Client: My target is a peptidyl-prolyl cis-trans isomerase from Cryobacterium, and my binder is a nanobody.

Target: MTDLNSKPEIDFPEGAAPEQLEITDVVVGDGAEATAGATVDVHYLGVEFASGDEFDSSWNRGQSINFPLRSLIAGWQEGIPGMKVGGRRKLVVPPHLAYGPAGSGHRLSGQTLIFVIDLLGVS

Starting nanobody: EVQLVESGGGLVQPGGSLRLSCTTSTSLSLILFVGWYRQAPGKQRELVASINSLGRTKYADSMKGRFTISRDNARNTVFLEMNNLTTEDTAVYYCNADLALAARDESDYWGQGTQVTVSS

Structure prediction before any mutation:
């Protein structure tokens, strides 16, 4: 059904950006579960909510990333636990859980961000 | 900790060209943006060009058509090709990197800079 071997497509979002983290399972995995504080191996795609512009993608680099959740943005720390390996999850992350409100000095500050995350491994 | 090392600066005559390099101590796949900034004496640091992890580029208006930013992921290096240089391009050029997905307080690194001097 969903092709987990290829980069997902994200439709242009409609309506207002949510004020809180939104979590949607696209595919529920059947492997190990990510817990708070885990190190995760993922493919991901990141898109700006307002413009639909892609700002980052591990797919385009041809290599997954492997990071401890504790060093990543808050939206990932809140949104990834409970995923199981083999799953695909969509997160819509408001600025306070990403790079902060407008004027905070980051190129993505003030932005609501959409991520589609494939969990490939947990350790 | 990410280390950035700039090279390729020097003295060049007006109309000349230089290629700056910024080599990172970590994989470019972990870096969301790499940018080149410059600061001339008595002026504020300004963006020259940036390139993100997808290869999308942004240039300051005054640099359009003269400067080209590119990346070589295999060498962990970002390049700035500078053409048709004028004395107004004289400055220290700095490489800057933002790490992908890193929490804001761990995302921003700078090199020590490389001097570019355009003089006849």
């Amino acid at each position: 059904m969903t092709d987990l071997n290829s980069k997902p497509e994200i439709d242009f979002p409609e309506g207002a950006a949510p004020e809180q983290l939104e979590i949607t399972d696209v595919v529920v995995g059947d492997g190990a579960e990510a817990t708070a504080g885990a190190t995760v191996d993922v493919h991901y795609l990141g898109v700006e909510f307002a413009s639909g512009d892609e700002f980052d993608s591990s797919w385009n680099r041809g290599q997954s990333i492997n990071f401890p959740l504790r060093s990543l943005i808050a939206g990932w720390q809140e949104g990834i636990p409970g995923m199981k390996v083999g799953g695909r999850r969509k997160l819509v992350v408001p600025p306070h859980l990403a790079y902060g409100p407008a004027g905070s000095g980051h190129r993505l500050s003030g932005q609501t961000l959409i991520f589609v995350i494939d969990l490939l491994g947990v350790s | 900790e990410v280390q950035l090392v700039e090279s390729g600066g020097g003295l060049v005559q007006p109309g000349g060209s230089l290629r700056l390099s910024c080599t990172t101590s970590t994989s470019l796949s972990l870096i969301l943006f790499v940018g080149w900034y410059r600061q001339a004496p008595g002026k504020q640091r300004e963006l020259v060009a940036s390139i993100n992890s997808l290869g999308r580029t942004k240039y300051a208006d005054s640099m359009k058509g003269r400067f080209t930013i590119s990346r070589d992921n295999a060498r962990n290096t970002v390049f700035l090709e500078m053409n048709n240089l004028t004395t107004e391009d004289t400055a220290v050029y700095y490489c800057n990197a933002d790490l992908a997905l890193a929490a804001r307080d761990e995302s921003d690194y700078w090199g020590q800079g490389t001097q570019v001097t355009v003089s006849s």

What is the site like?

Consultant: It combines hydrophobic target residues, including Y44, F55, I65, F67, W76 and F115, with loops bearing L72, I73, Y99, H106 and R107. Numbering is sequential along each chain, not an antibody scheme. All structures and binding changes here are computed, not measured.

Client: Is A102R+A103R, in CDR3, an upgrade?

Consultant: Yes, a predicted upgrade. The starting nanobody has no reliable placement, but this mutant does. Its R102 rests against target F67 and S71, and its R103 against S71 and L72, with hydrogen bonds to the target backbone at R70 and S71. Arginine's reach and donor groups may help, though neither edit can be credited alone. This becomes the working design.

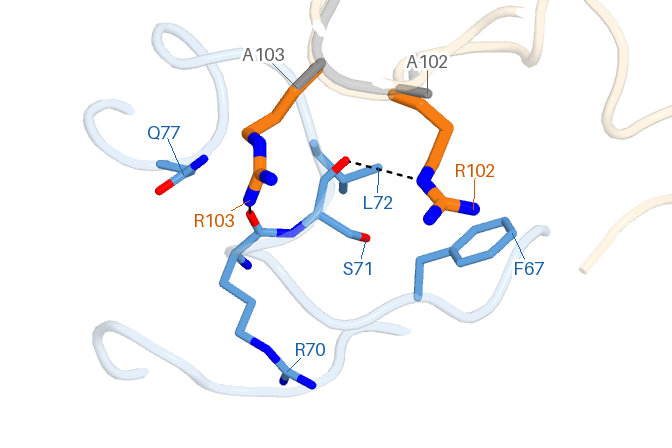
A102R+A103R near target F67, R70, S71 and L72, with old side chains gray, new ones orange and target residues blue. The close-ups each come from a single predicted structure, whose polar contacts are dashed; some don't hold up in repeat predictions, and the text doesn't count them.

Client: What's the binding verdict on L101Y?

Consultant: Unfavorable: weaker predicted binding. In CDR3, L101 nestles among target Y44, I65, W76 and F115, while its backbone hydrogen-bonds to I73 and Y99. Tyrosine leaves no dependable pose, suggesting it is too bulky or polar for that pocket.

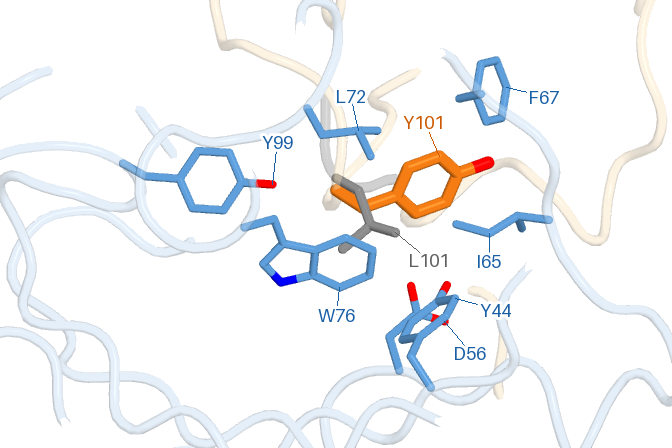
L101Y among target Y44, I65, W76 and Y99.

Client: Can I order R103I without worrying about losing binding?

Consultant: No, binding likely drops. Binder R103 hydrogen-bonds to the backbone of target R70 and S71, and with isoleucine the placement becomes uncertain. A branched, nonpolar side chain may suit this stretch poorly.

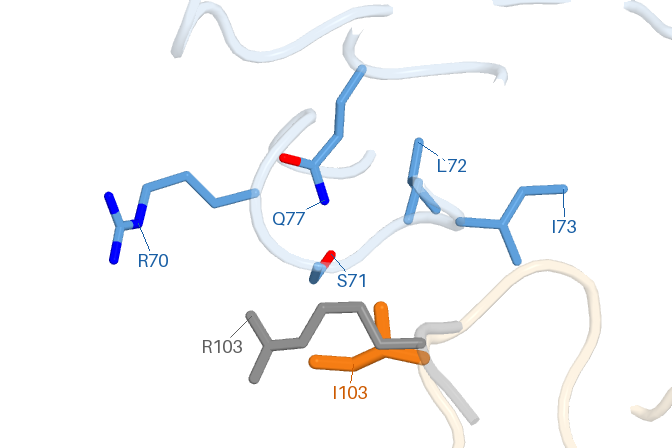
R103I beside target R70, S71 and L72.

Client: What's the likely effect of L32K+L54I+L101A?

Consultant: Likely a loss in binding. L32 in CDR1 and L54 in CDR2 both lie against target F55 and D56, while binder L101 fills the pocket. The mutant has no convincing pose. Alanine probably leaves a cavity, but the other edits could share the blame.

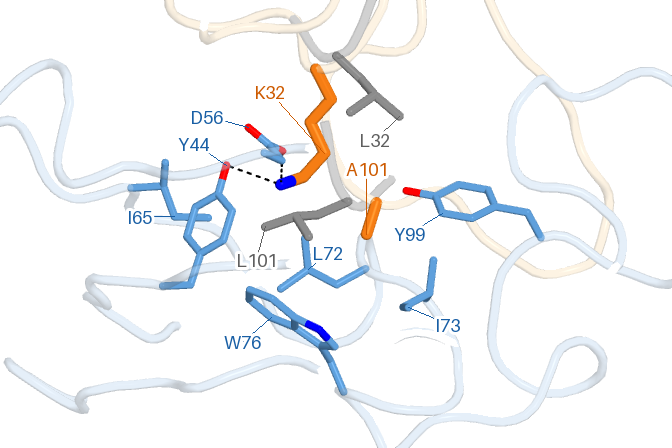
L101A and L32K with target Y44, D56, I65 and W76.

Client: Pick the right word for the D98S+R104Y mutant's binding: stronger or weaker?

Consultant: Weaker, by prediction. In CDR3, D98 hydrogen-bonds to target H106, and R104 to target S104. With both replaced, the nanobody finds no settled position, perhaps because its hold on that loop loosens.

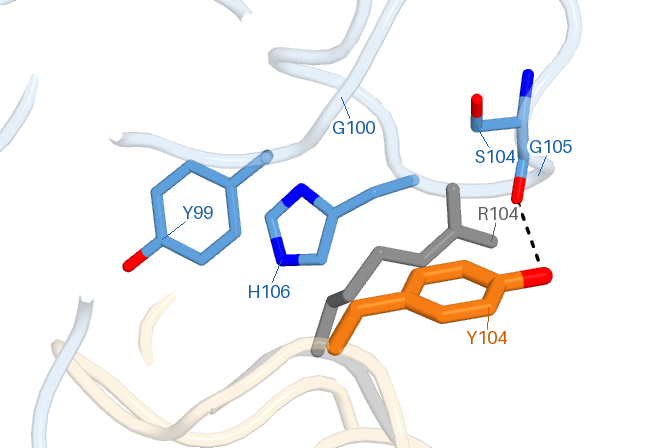
R104Y near target Y99, S104 and H106.

Client: Is E106D an upgrade?

Consultant: No, more of a predicted sidegrade. E106 in CDR3 only grazes target S71, and the shorter aspartate makes no lasting contact. Binder R56 gains a hydrogen bond to the backbone of target E54, without evident benefit. The working design remains A102R+A103R.

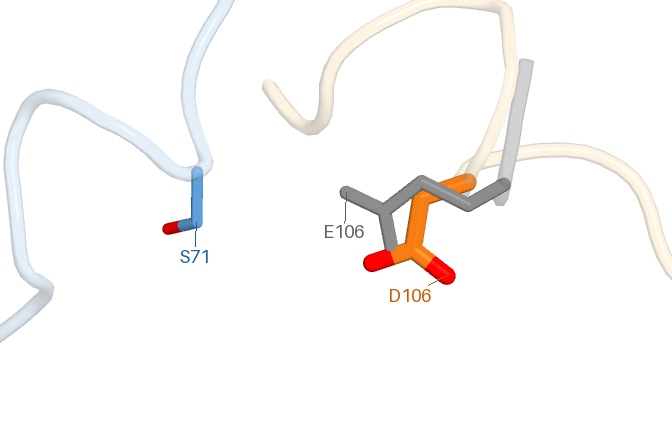
E106D beside target S71.

Client: What's the binding verdict on S29I+R103P+R104K?

Consultant: Favorable: stronger predicted binding. In CDR1, I29 keeps serine's contacts with target R61 and also reaches Q63. Binder P103 gives up arginine's hydrogen bonds but stays against target L72, possibly stiffening CDR3. Binder K104 trades hydrogen bonds to target S104 for broader contact spanning Y99, S104 and H106. Other contacts shift too, so the credit is collective. All three edits join the working design.

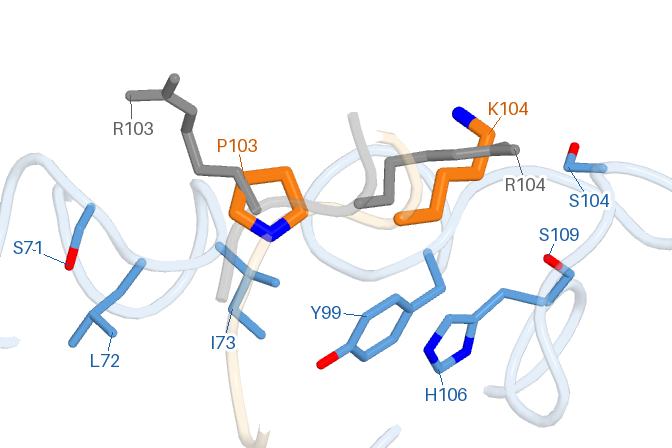
R103P and R104K near target L72, Y99, S104 and H106.

Client: Can I order L32E+D98Q+K104N without worrying about losing binding?

Consultant: No, binding likely drops. Binder E32 gains a salt bridge to target R107 but loses leucine's contact with F55, while binder Q98 forfeits aspartate's bridge to that same arginine. Binder N104 replaces lysine's packing with a hydrogen bond to the backbone of target Y99. The new polar contacts apparently don't repay the losses.

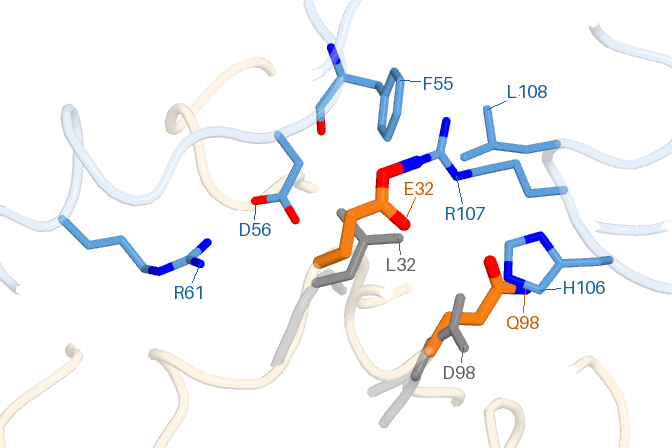
L32E and D98Q near target F55, D56, H106 and R107.

Client: What's the likely effect of L30Y+D98N+A100I?

Consultant: Likely no real change. Y30 in CDR1 and I100 in CDR3 turn glancing contacts into packing against target I65 and F67. Binder N98 keeps the hydrogen bond to target H106 but loses the R107 salt bridge. These effects may cancel, and the working design stays put.

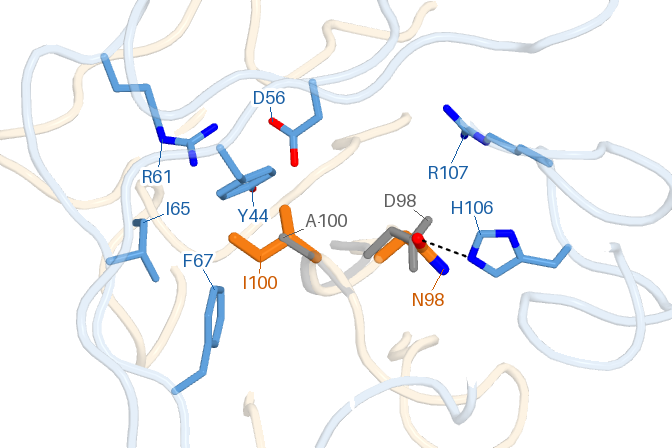
A100I and D98N near target I65, F67, H106 and R107.

Client: Stronger or weaker for F33D+L54T+K104Y?

Consultant: Weaker, as modelled. Binder L54 spans target E54 through S57 and N60, whereas threonine merely brushes N60, and binder R56 loses its hydrogen bond. That plausibly outweighs a new salt bridge from CDR1's D33 to target R107 and the added contact of binder Y104 with target G100.

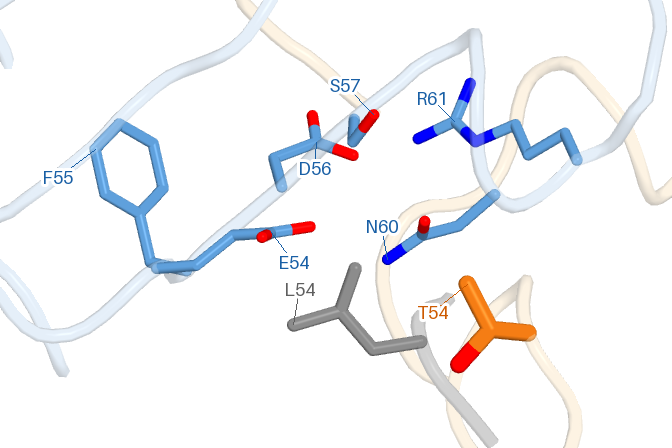
L54T beside target E54, F55, D56 and N60.

Client: Is I29F+S107N an upgrade?

Consultant: No, a predicted downgrade. Binder F29 still holds target R61 but exchanges Q63 for I65, while CDR3 position 107 only skims target H106 either way. Binder S53 and L54 lose contact with target R61 and S57 respectively, so CDR2 may sit less snugly.

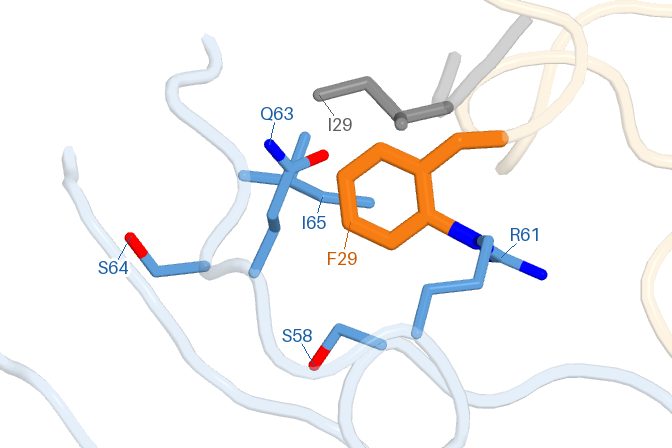
I29F near target R61, Q63 and I65.

Client: What's the binding verdict on L54N+R102T+K104V?

Consultant: Unfavorable: much weaker predicted binding. No credible pose remains. The edits disturb three patches together: binder L54 around target F55, binder R102 at target S71, and binder K104 at target Y99 and H106. Polar asparagine and the shorter threonine and valine may fail to cover them.

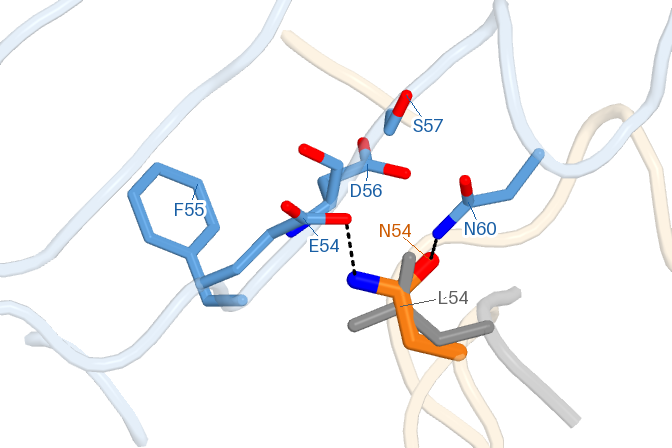
L54N beside target E54, F55, D56 and N60.

Client: Can I order I29F+D98N+K104P without worrying about losing binding?

Consultant: Yes, binding is expected to improve. Binder N98 replaces the salt bridge with hydrogen bonds to target R107, including its backbone. Binder P104 retains only target Y99, and binder F29 only R61. Meanwhile, binder L32, F33 and L99 gain contacts with target Y99, L108 and H106 respectively, suggesting a closer fit along that loop. I29F and D98N also appear in mutants that bring no gain, so proline or the combination may matter. All three enter the working design.

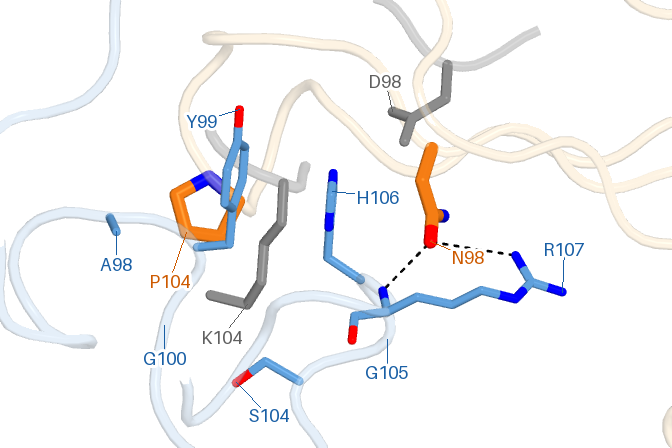
D98N and K104P near target Y99, H106 and R107.

Client: What's the likely effect of K58E?

Consultant: Likely a gain in binding. In CDR2, K58 has no stable target contact, whereas glutamate forms a salt bridge with target R107. That arginine also switches hydrogen-bond partners, from binder Y37 to S50. Charge complementarity is the natural inference, and the working design takes this edit.

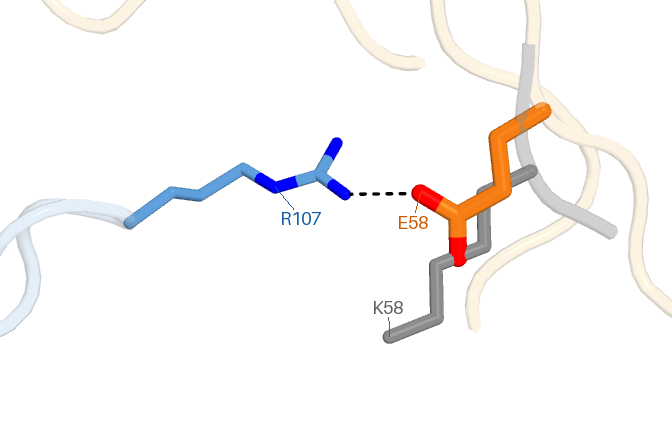
K58E beside target R107.

Client: Stronger or weaker for L30Y+A100I+P103R?

Consultant: Weaker, the predictions say. Binder Y30 meets target F67 as leucine does, binder I100 now reaches it too, and binder R103 restores a backbone hydrogen bond to target S71. However, binder L32 loses target Y99, and binder L99 and R102 lose hydrogen bonds to target H106 and S71. Added bulk or removal of the proline may shift CDR3.

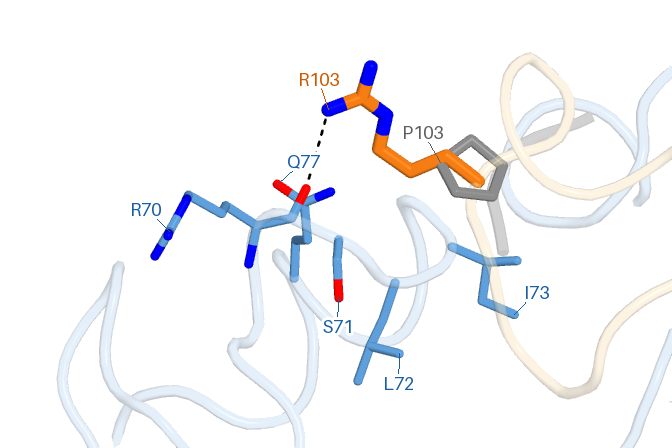
P103R beside target R70, S71 and L72.

Client: Which design is best overall?

Consultant: The one carrying S29F+K58E+D98N+A102R+A103P+R104P. It is predicted to bind far better than the start, with moderate confidence in its interface.

Its sequence: EVQLVESGGGLVQPGGSLRLSCTTSTSLFLILFVGWYRQAPGKQRELVASINSLGRTEYADSMKGRFTISRDNARNTVFLEMNNLTTEDTAVYYCNANLALRPPDESDYWGQGTQVTVSS

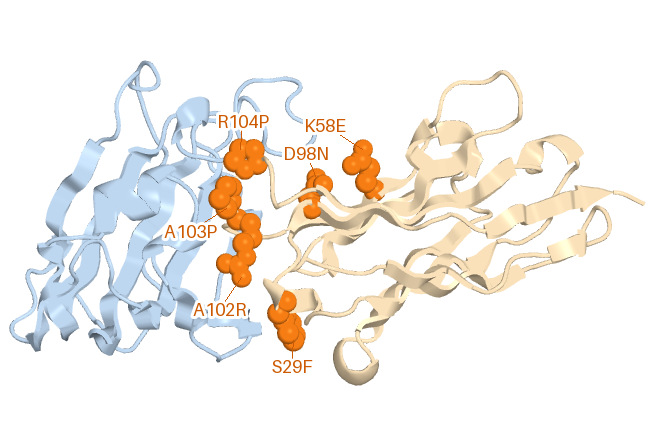
The whole final complex, with the target pale blue, the binder pale orange and side chains that differ from the start as orange spheres.

Client: So what does this target want from a binder?

Consultant: The predictions favor leucine at binder position 101, in the pocket formed by target Y44, W76 and F115. Hydrophobic side chains support it: binder L32 and L54 on target F55, binder L30 on F67, binder F29 on R61, and binder F33 on R107 and L108.

Around target H106 and R107, they favor polar partners: an acid at binder 58, plus hydrogen bonds from S50, N98 and the L99 backbone. In CDR3, they favor R102 against target F67 and S71, followed by prolines against L72 and Y99, though that evidence comes from combined edits.

They argue against tyrosine at binder 101 and isoleucine at 103. Less certainly, since other edits come along, they discourage shrinking L101, putting a charge at 32 or replacing L54. Extra bulk at 30 and 100 shows no net benefit, and a new salt bridge looks most useful where it sacrifices no existing packing.